# Side-chain requirements of a nanobody designed against a DUF1311 protein

The target is a DUF1311 domain-containing protein from Rhizobiaceae, possibly shown as a single domain: MSESTAATRALIFALLAAPLLAGAQTAHAASFDCNKPDLAADEQAICQTPALNDMDVKMVTTFDLLSGLLAMGARGSLQDQQIAWLTKRGECGADLDCLTTAYVARMADLAKVYDGLQRPQ

The starting binder is a nanobody (VHH): EVQLVESGGGLVQAGGSLRLSCAASGSISTRLLMRWYRQAPGKQRELVASITSNGDIKYVDSVKGRFTISRDNAENTLYLQMNSLKPEDTAVYYCWDVISYNGADTYWGQGTQVTVSS

The site is largely helical. The binder's three variable loops, CDR1 to CDR3, gather around the target stretch from Gln79 to Glu91, with CDR3 also reaching Val60 and Phe63. CDR3 and the framework additionally meet target loop residues between Ser31 and Ala40.

All structures and outcomes here are computed, and none comes from an assay. Numbering runs sequentially along each chain rather than by an antibody scheme. Mutations always refer to the binder, and each mutant is built on and compared with the current lead, initially the starting design.

## 1. p.Ile57Thr

Ile57, in CDR2, has no steady contact with the target. Replacing it with threonine is predicted to weaken binding, and the mutant has no reliable docked position. The contacts do not explain this, although isoleucine may help support the loop.

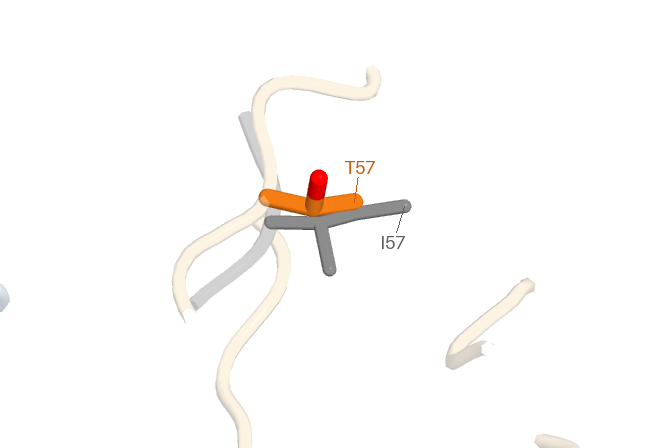
Close-up of p.Ile57Thr, with the old side chain gray and the new one orange; target residues, blue in these close-ups, are too distant to appear. Throughout, dashed lines are the polar contacts of just the one model drawn; the discussion ignores those that don't recur across predictions.

## 2. p.Gly103Asp

Gly103, in CDR3, only grazes target Phe32 and Leu86. With aspartate here, computed binding goes down sharply. No dependable complex emerges, perhaps because a charged side chain is hard to fit beside these hydrophobic residues, or because the loop needs glycine's flexibility.

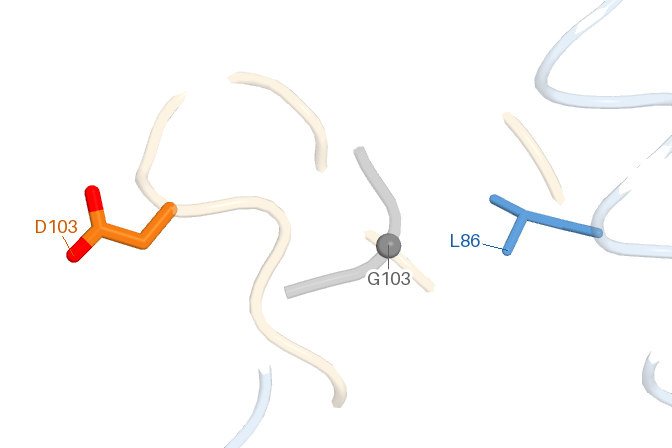
p.Gly103Asp laid onto the earlier design's pose, with target Leu86.

## 3. p.Leu32Ser

Leu32 of CDR1 rests against target Ile83. The modelled interaction gets much weaker with serine, and its geometry becomes uncertain. A small polar side chain probably cannot replace the hydrophobic cover that leucine gives Ile83.

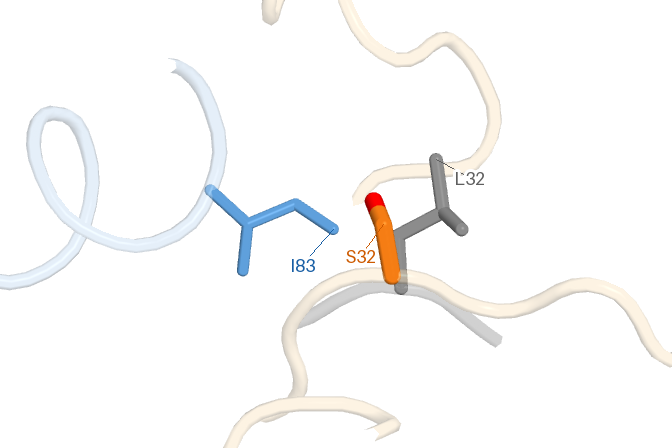
p.Leu32Ser beside target Ile83.

## 4. p.Ile99Pro/p.Ala104Glu

Both mutations lie in CDR3, where Ile99 makes no lasting target contact and Ala104 lies against target Ser31. Together they are predicted to weaken binding greatly, leaving no credible pose. Proline could distort the backbone and glutamate could crowd the target loop, but their effects cannot be separated.

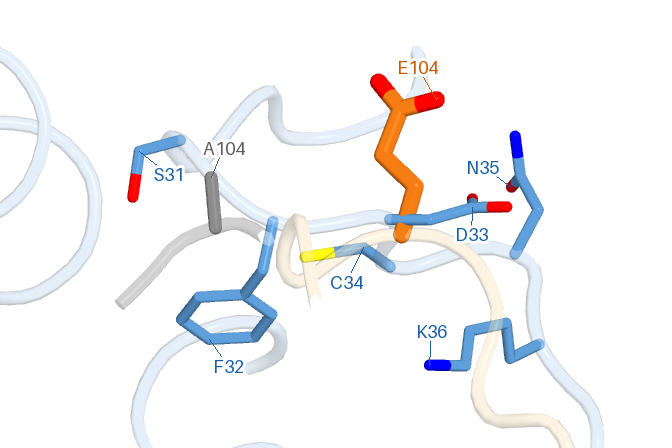
p.Ala104Glu laid onto the earlier design's pose, with target residues Ser31 to Lys36.

## 5. p.Thr52Asn

Thr52, in CDR2, packs against target Ile83. Computed binding goes up with asparagine, and this mutant becomes the current lead.

Asn52 keeps the Ile83 contact and adds a hydrogen bond to target Thr87, which its longer polar side chain may reach more easily. Binder Asn54 now packs against target Asp80 and shifts its hydrogen bond to that residue's backbone, while binder Thr106 gains one to target Glu43. The improvement may be spread across these adjustments.

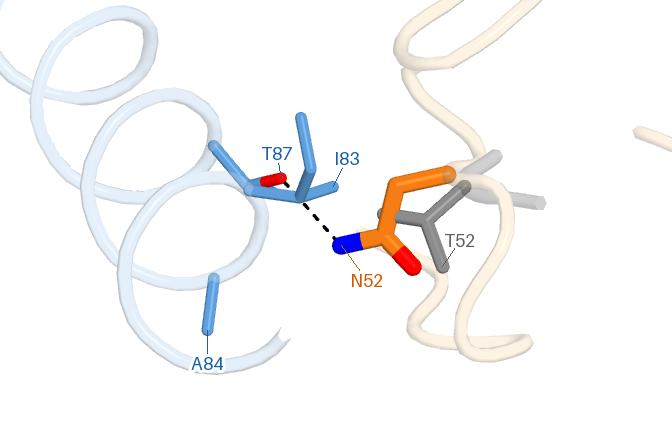
p.Thr52Asn with target Ile83, Ala84 and Thr87.

## 6. p.Lys58Arg

Lys58 of CDR2 lies against target Glu91. Arginine is predicted to strengthen binding and is carried forward alongside Asn52.

Arg58 retains the packing and forms a salt bridge with Glu91, despite approaching the like charge of target Lys88. Binder Leu47 also settles against Glu91 and Tyr101 hydrogen-bonds to the target's Gln82 through the backbone, while contacts with target Ser31, Ala40 and Phe63 are lost. Arginine may fit this surface better than lysine, through shape, charge pairing or both.

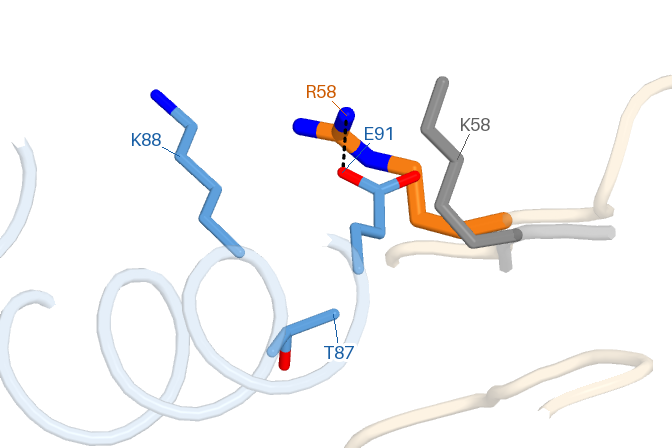
p.Lys58Arg with target Thr87, Lys88 and Glu91.

## 7. p.Asn102Thr

In the current lead, Asn102 of CDR3 touches target Val60. Threonine leaves computed binding essentially unchanged and is not adopted. It contacts both Val60 and Phe63, but binder Arg35 loses its hydrogen bond to the backbone of target Leu86, so gain and loss may cancel.

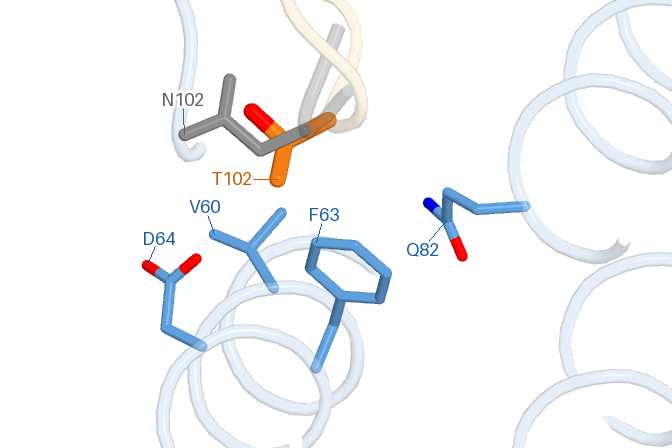
p.Asn102Thr with target Val60, Phe63, Asp64 and Gln82.

## 8. p.Thr106Ser

Thr106, in CDR3, hydrogen-bonds to target Lys36, partly through its backbone. With serine, the modelled interaction gets weaker. Ser106 preserves that bonding and adds a hydrogen bond to target Glu43, so the contacts do not account for the decline. Threonine's extra methyl group may help hold the local backbone in shape.

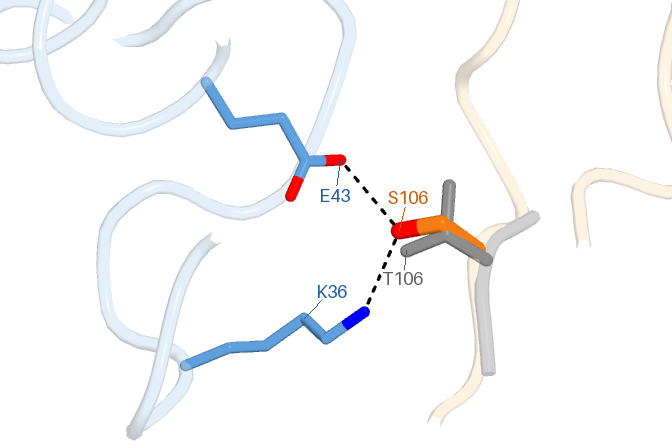
p.Thr106Ser with target Lys36 and Glu43.

## 9. p.Leu33Met/p.Gly103Tyr

Leu33 of CDR1 sits against target Leu86 and Thr87, while Gly103 lightly brushes Phe32 and Leu86. Computed binding goes down steeply for the pair, and the binder cannot be placed with confidence. Crowding by tyrosine would be consistent with the earlier aspartate result at 103, although methionine may also contribute.

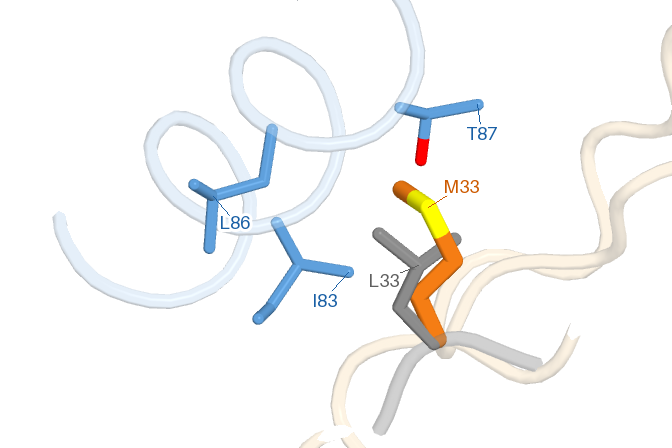
p.Leu33Met laid onto the earlier design's pose, with target Ile83, Leu86 and Thr87.

## 10. p.Arg35Tyr/p.Arg58Tyr

Arg35, in CDR1, forms a salt bridge with target Asp42 and a hydrogen bond to the Leu86 backbone, close to the positive Arg89. Arg58 pairs with target Glu91. The two tyrosines are predicted to weaken binding severely, and no trustworthy pose remains. Neutral rings cannot form either salt bridge and may fit poorly, but neither mutation can be blamed alone.

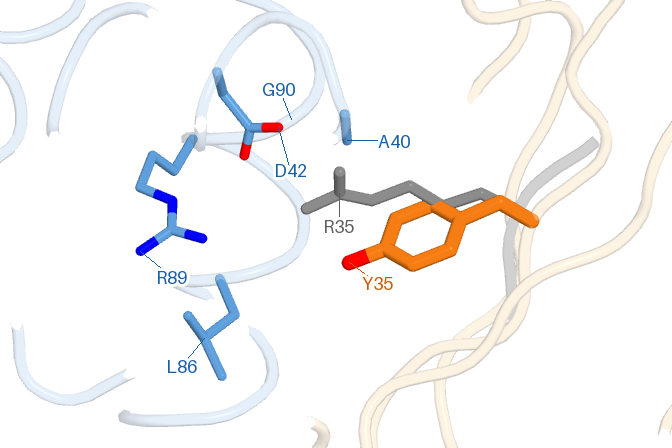
p.Arg35Tyr laid onto the earlier design's pose, with target residues including Asp42, Leu86 and Arg89.

## 11. p.Tyr101Gln

Tyr101 of CDR3 packs against target Phe63, Gln79 and Ile83, and its backbone hydrogen-bonds to Gln82. The modelled interaction gets far weaker with glutamine, with no well-defined docking. A narrow, flexible amide probably cannot replace a broad ring across this partly hydrophobic patch.

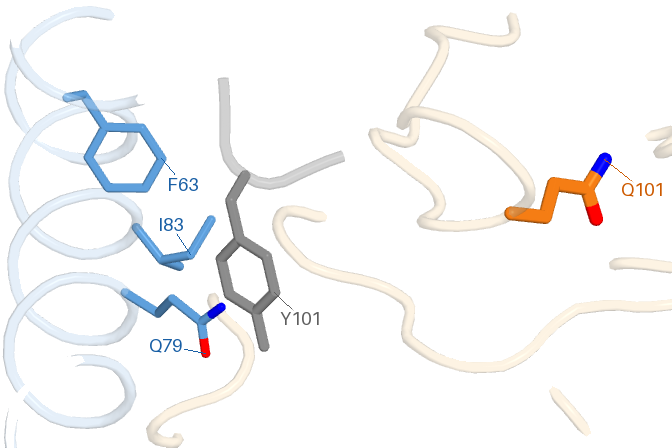
p.Tyr101Gln laid onto the earlier design's pose, with target Phe63, Gln79 and Ile83.

## 12. p.Ser53Asn/p.Val98Leu

Ser53, in CDR2, just brushes target Ile83, and Val98, in CDR3, has no persistent target contact. Computed binding goes up, and both mutations join Asn52 and Arg58 in the current lead.

Asn53 still only grazes Ile83, while Leu98 lightly touches Ile83 and Leu86. Elsewhere, binder Tyr37 regains target Ala40, the Asn102 backbone hydrogen-bonds to target Ser31, and Ala104 meets target Phe32. Binder Arg35 is also no longer close to target Arg89. The benefit may therefore come from better overall seating, and cannot be assigned to either mutation.

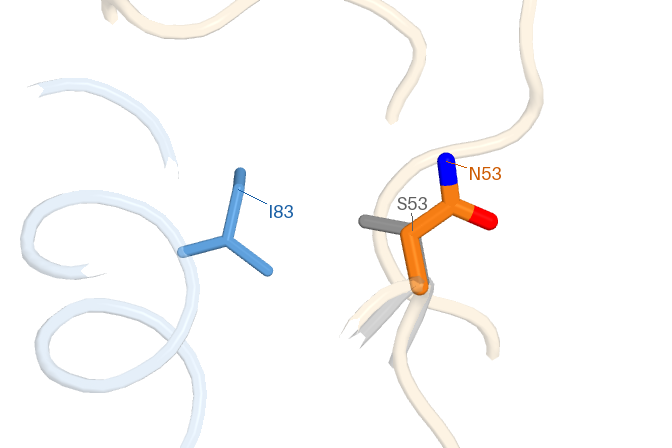
p.Ser53Asn beside target Ile83.

## 13. p.Asn54Arg

Asn54 of CDR2 lies against target Asp80 and hydrogen-bonds to its backbone. Arginine is predicted to weaken binding considerably.

Arg54 still touches Asp80 but makes neither that hydrogen bond nor a salt bridge. Binder Ala104 loses target Phe32, and a salt bridge gained between binder Arg45 and target Asp38 does not compensate. A short amide seems to suit this spot better than a long side chain of complementary charge.

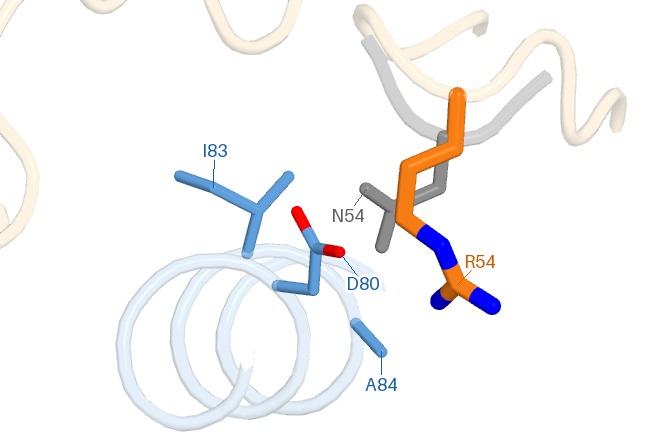
p.Asn54Arg with target Asp80, Ile83 and Ala84.

## 14. p.Tyr101Leu

Tyr101 now packs against target Phe63, Gln79, Gln82 and Ile83, keeping its backbone hydrogen bond to Gln82. With leucine, computed binding goes down markedly.

Leu101 touches the same residues but loses the hydrogen bond, and neighboring Asn102 disengages from target Ser31 and Val60. Since glutamine also fares badly, the position appears to need tyrosine's size and flat shape, which hydrophobicity alone does not supply.

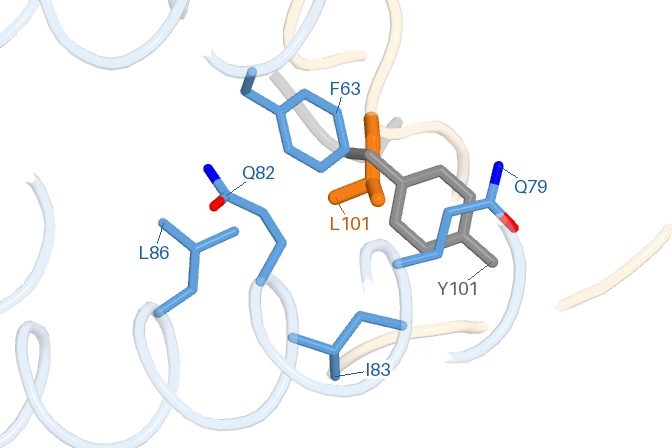
p.Tyr101Leu with target Phe63, Gln79, Gln82, Ile83 and Leu86.

## 15. p.Asn52Thr

Asn52 touches target Ile83 and hydrogen-bonds to Thr87. When the original threonine is restored, the modelled interaction stays about level, and the current lead keeps asparagine.

Thr52 retains only the Ile83 contact. Binder Arg35 loses its salt bridge to target Asp42, and Asn54 loses its hold on Asp80. The contacts do not explain why this costs so little, and asparagine's earlier advantage may depend on the surrounding sequence.

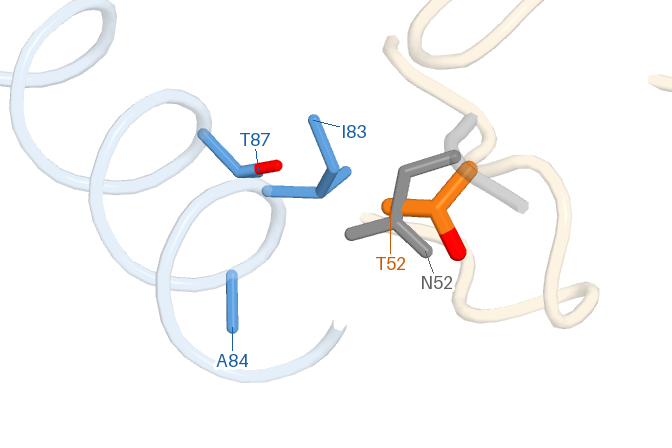
p.Asn52Thr with target Ile83, Ala84 and Thr87.

## 16. p.Ile57Thr/p.Ala104Arg

Ile57 still makes no steady target contact, while Ala104 rests on target Phe32. The combination is predicted to weaken binding substantially.

Thr57 remains clear of the target. Arg104 lies against target Ser31, forming a hydrogen bond between their backbones, but binder Arg35 loses its Asp42 salt bridge and Asn52 loses Ile83 and Thr87. The long arginine may displace the binder, although p.Ile57Thr is unfavorable by itself in the starting design and may share responsibility.

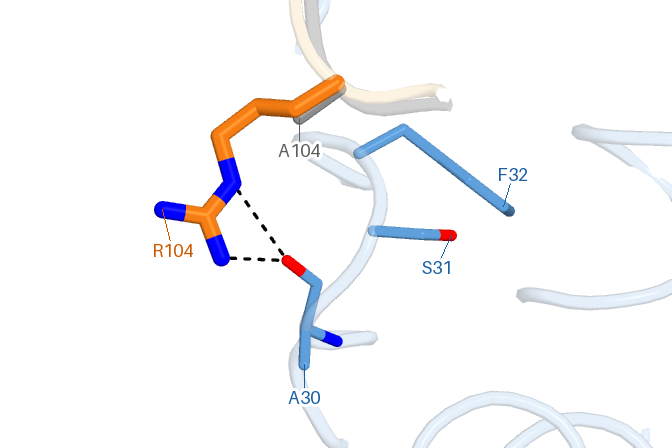
p.Ala104Arg with target Ala30, Ser31 and Phe32.

## 17. p.Arg58Leu

Arg58 packs and forms a salt bridge with target Glu91, near the positive Lys88. Computed binding hardly moves with leucine, and arginine is retained.

Leu58 keeps the packing without either charge interaction. Binder Leu47 loses Glu91, and Arg35 again approaches target Arg89. The salt bridge thus appears dispensable, perhaps because removing it also removes repulsion from Lys88, a penalty that the original lysine might also incur.

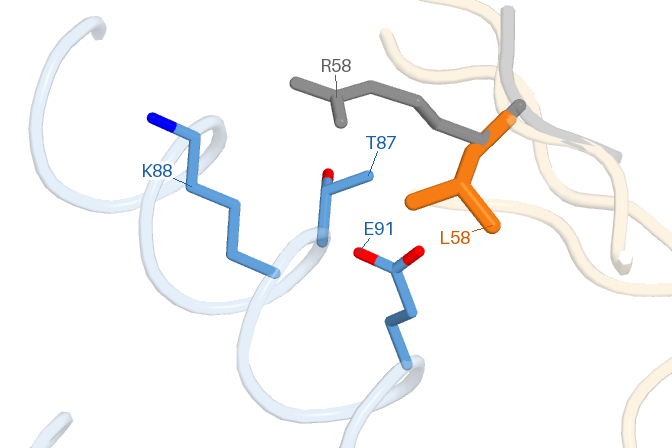
p.Arg58Leu with target Thr87, Lys88 and Glu91.

## 18. p.Asn102Tyr

Asn102 touches target Val60, and its backbone hydrogen-bonds to Ser31. With tyrosine, the modelled interaction gets much weaker.

Tyr102 keeps the hydrogen bond and packs against Ser31, Val60 and Phe63, but binder Ala104 loses target Phe32. Because the compact threonine is tolerated, the ring may simply be too bulky for CDR3 to sit well, despite its added contacts.

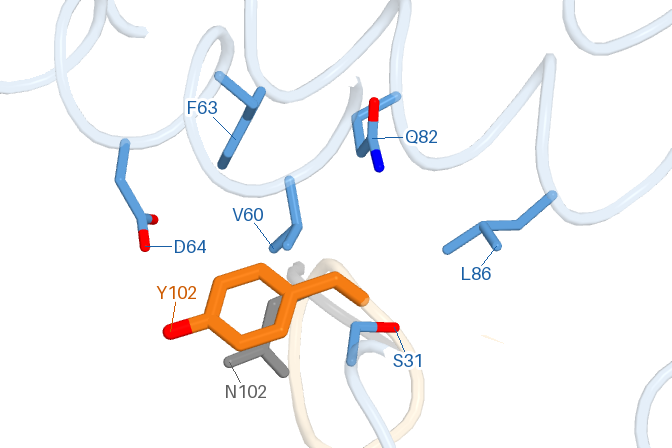
p.Asn102Tyr with target residues including Ser31, Val60 and Phe63.

## The resulting design and what the target favors

The best design overall is mutant 12, carrying p.Thr52Asn/p.Ser53Asn/p.Lys58Arg/p.Val98Leu. It has a confidently modelled interface and is predicted to bind far more strongly than the starting nanobody.

Its sequence is: EVQLVESGGGLVQAGGSLRLSCAASGSISTRLLMRWYRQAPGKQRELVASINNNGDIRYVDSVKGRFTISRDNAENTLYLQMNSLKPEDTAVYYCWDLISYNGADTYWGQGTQVTVSS

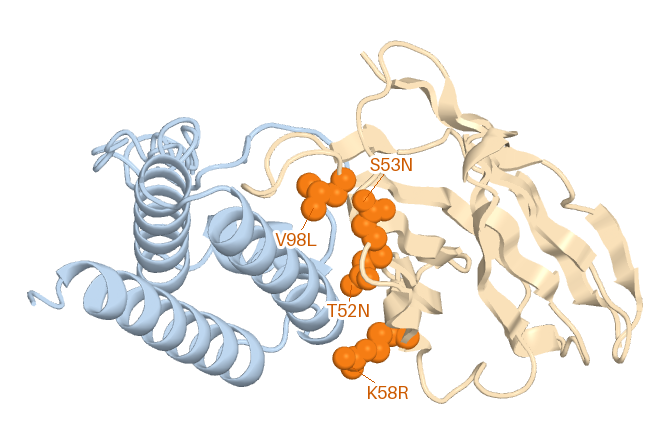
The whole final complex, with the target pale blue, the binder pale orange and the side chains that differ from the start as orange spheres.

The predictions favor hydrophobic cover around target Ile83, with leucine at binder position 32 and tyrosine at 101, which also reaches target Phe63, Gln79 and Gln82. Binder Leu33 extends this cover to target Leu86 and Thr87, and Arg35 pairs with target Asp42, although neither is tested alone.

Around this core, the predictions favor asparagine at binder position 54 against target Asp80, and threonine at 106 beside target Lys36. Binder Asn53 and Leu98 are supported only as a pair. There is some latitude at 52, which accepts asparagine or threonine in the final sequence, and at 58, where arginine or leucine can lie against target Glu91.

In CDR3, the predictions favor a compact residue at 102, glycine at 103 and, less certainly, alanine at 104. They argue against bulk in this stretch, against smaller replacements for Leu32 or Tyr101, and against threonine at 57, even though that position lies away from the target. An added contact or a nearby opposite charge is not in itself enough to improve computed binding.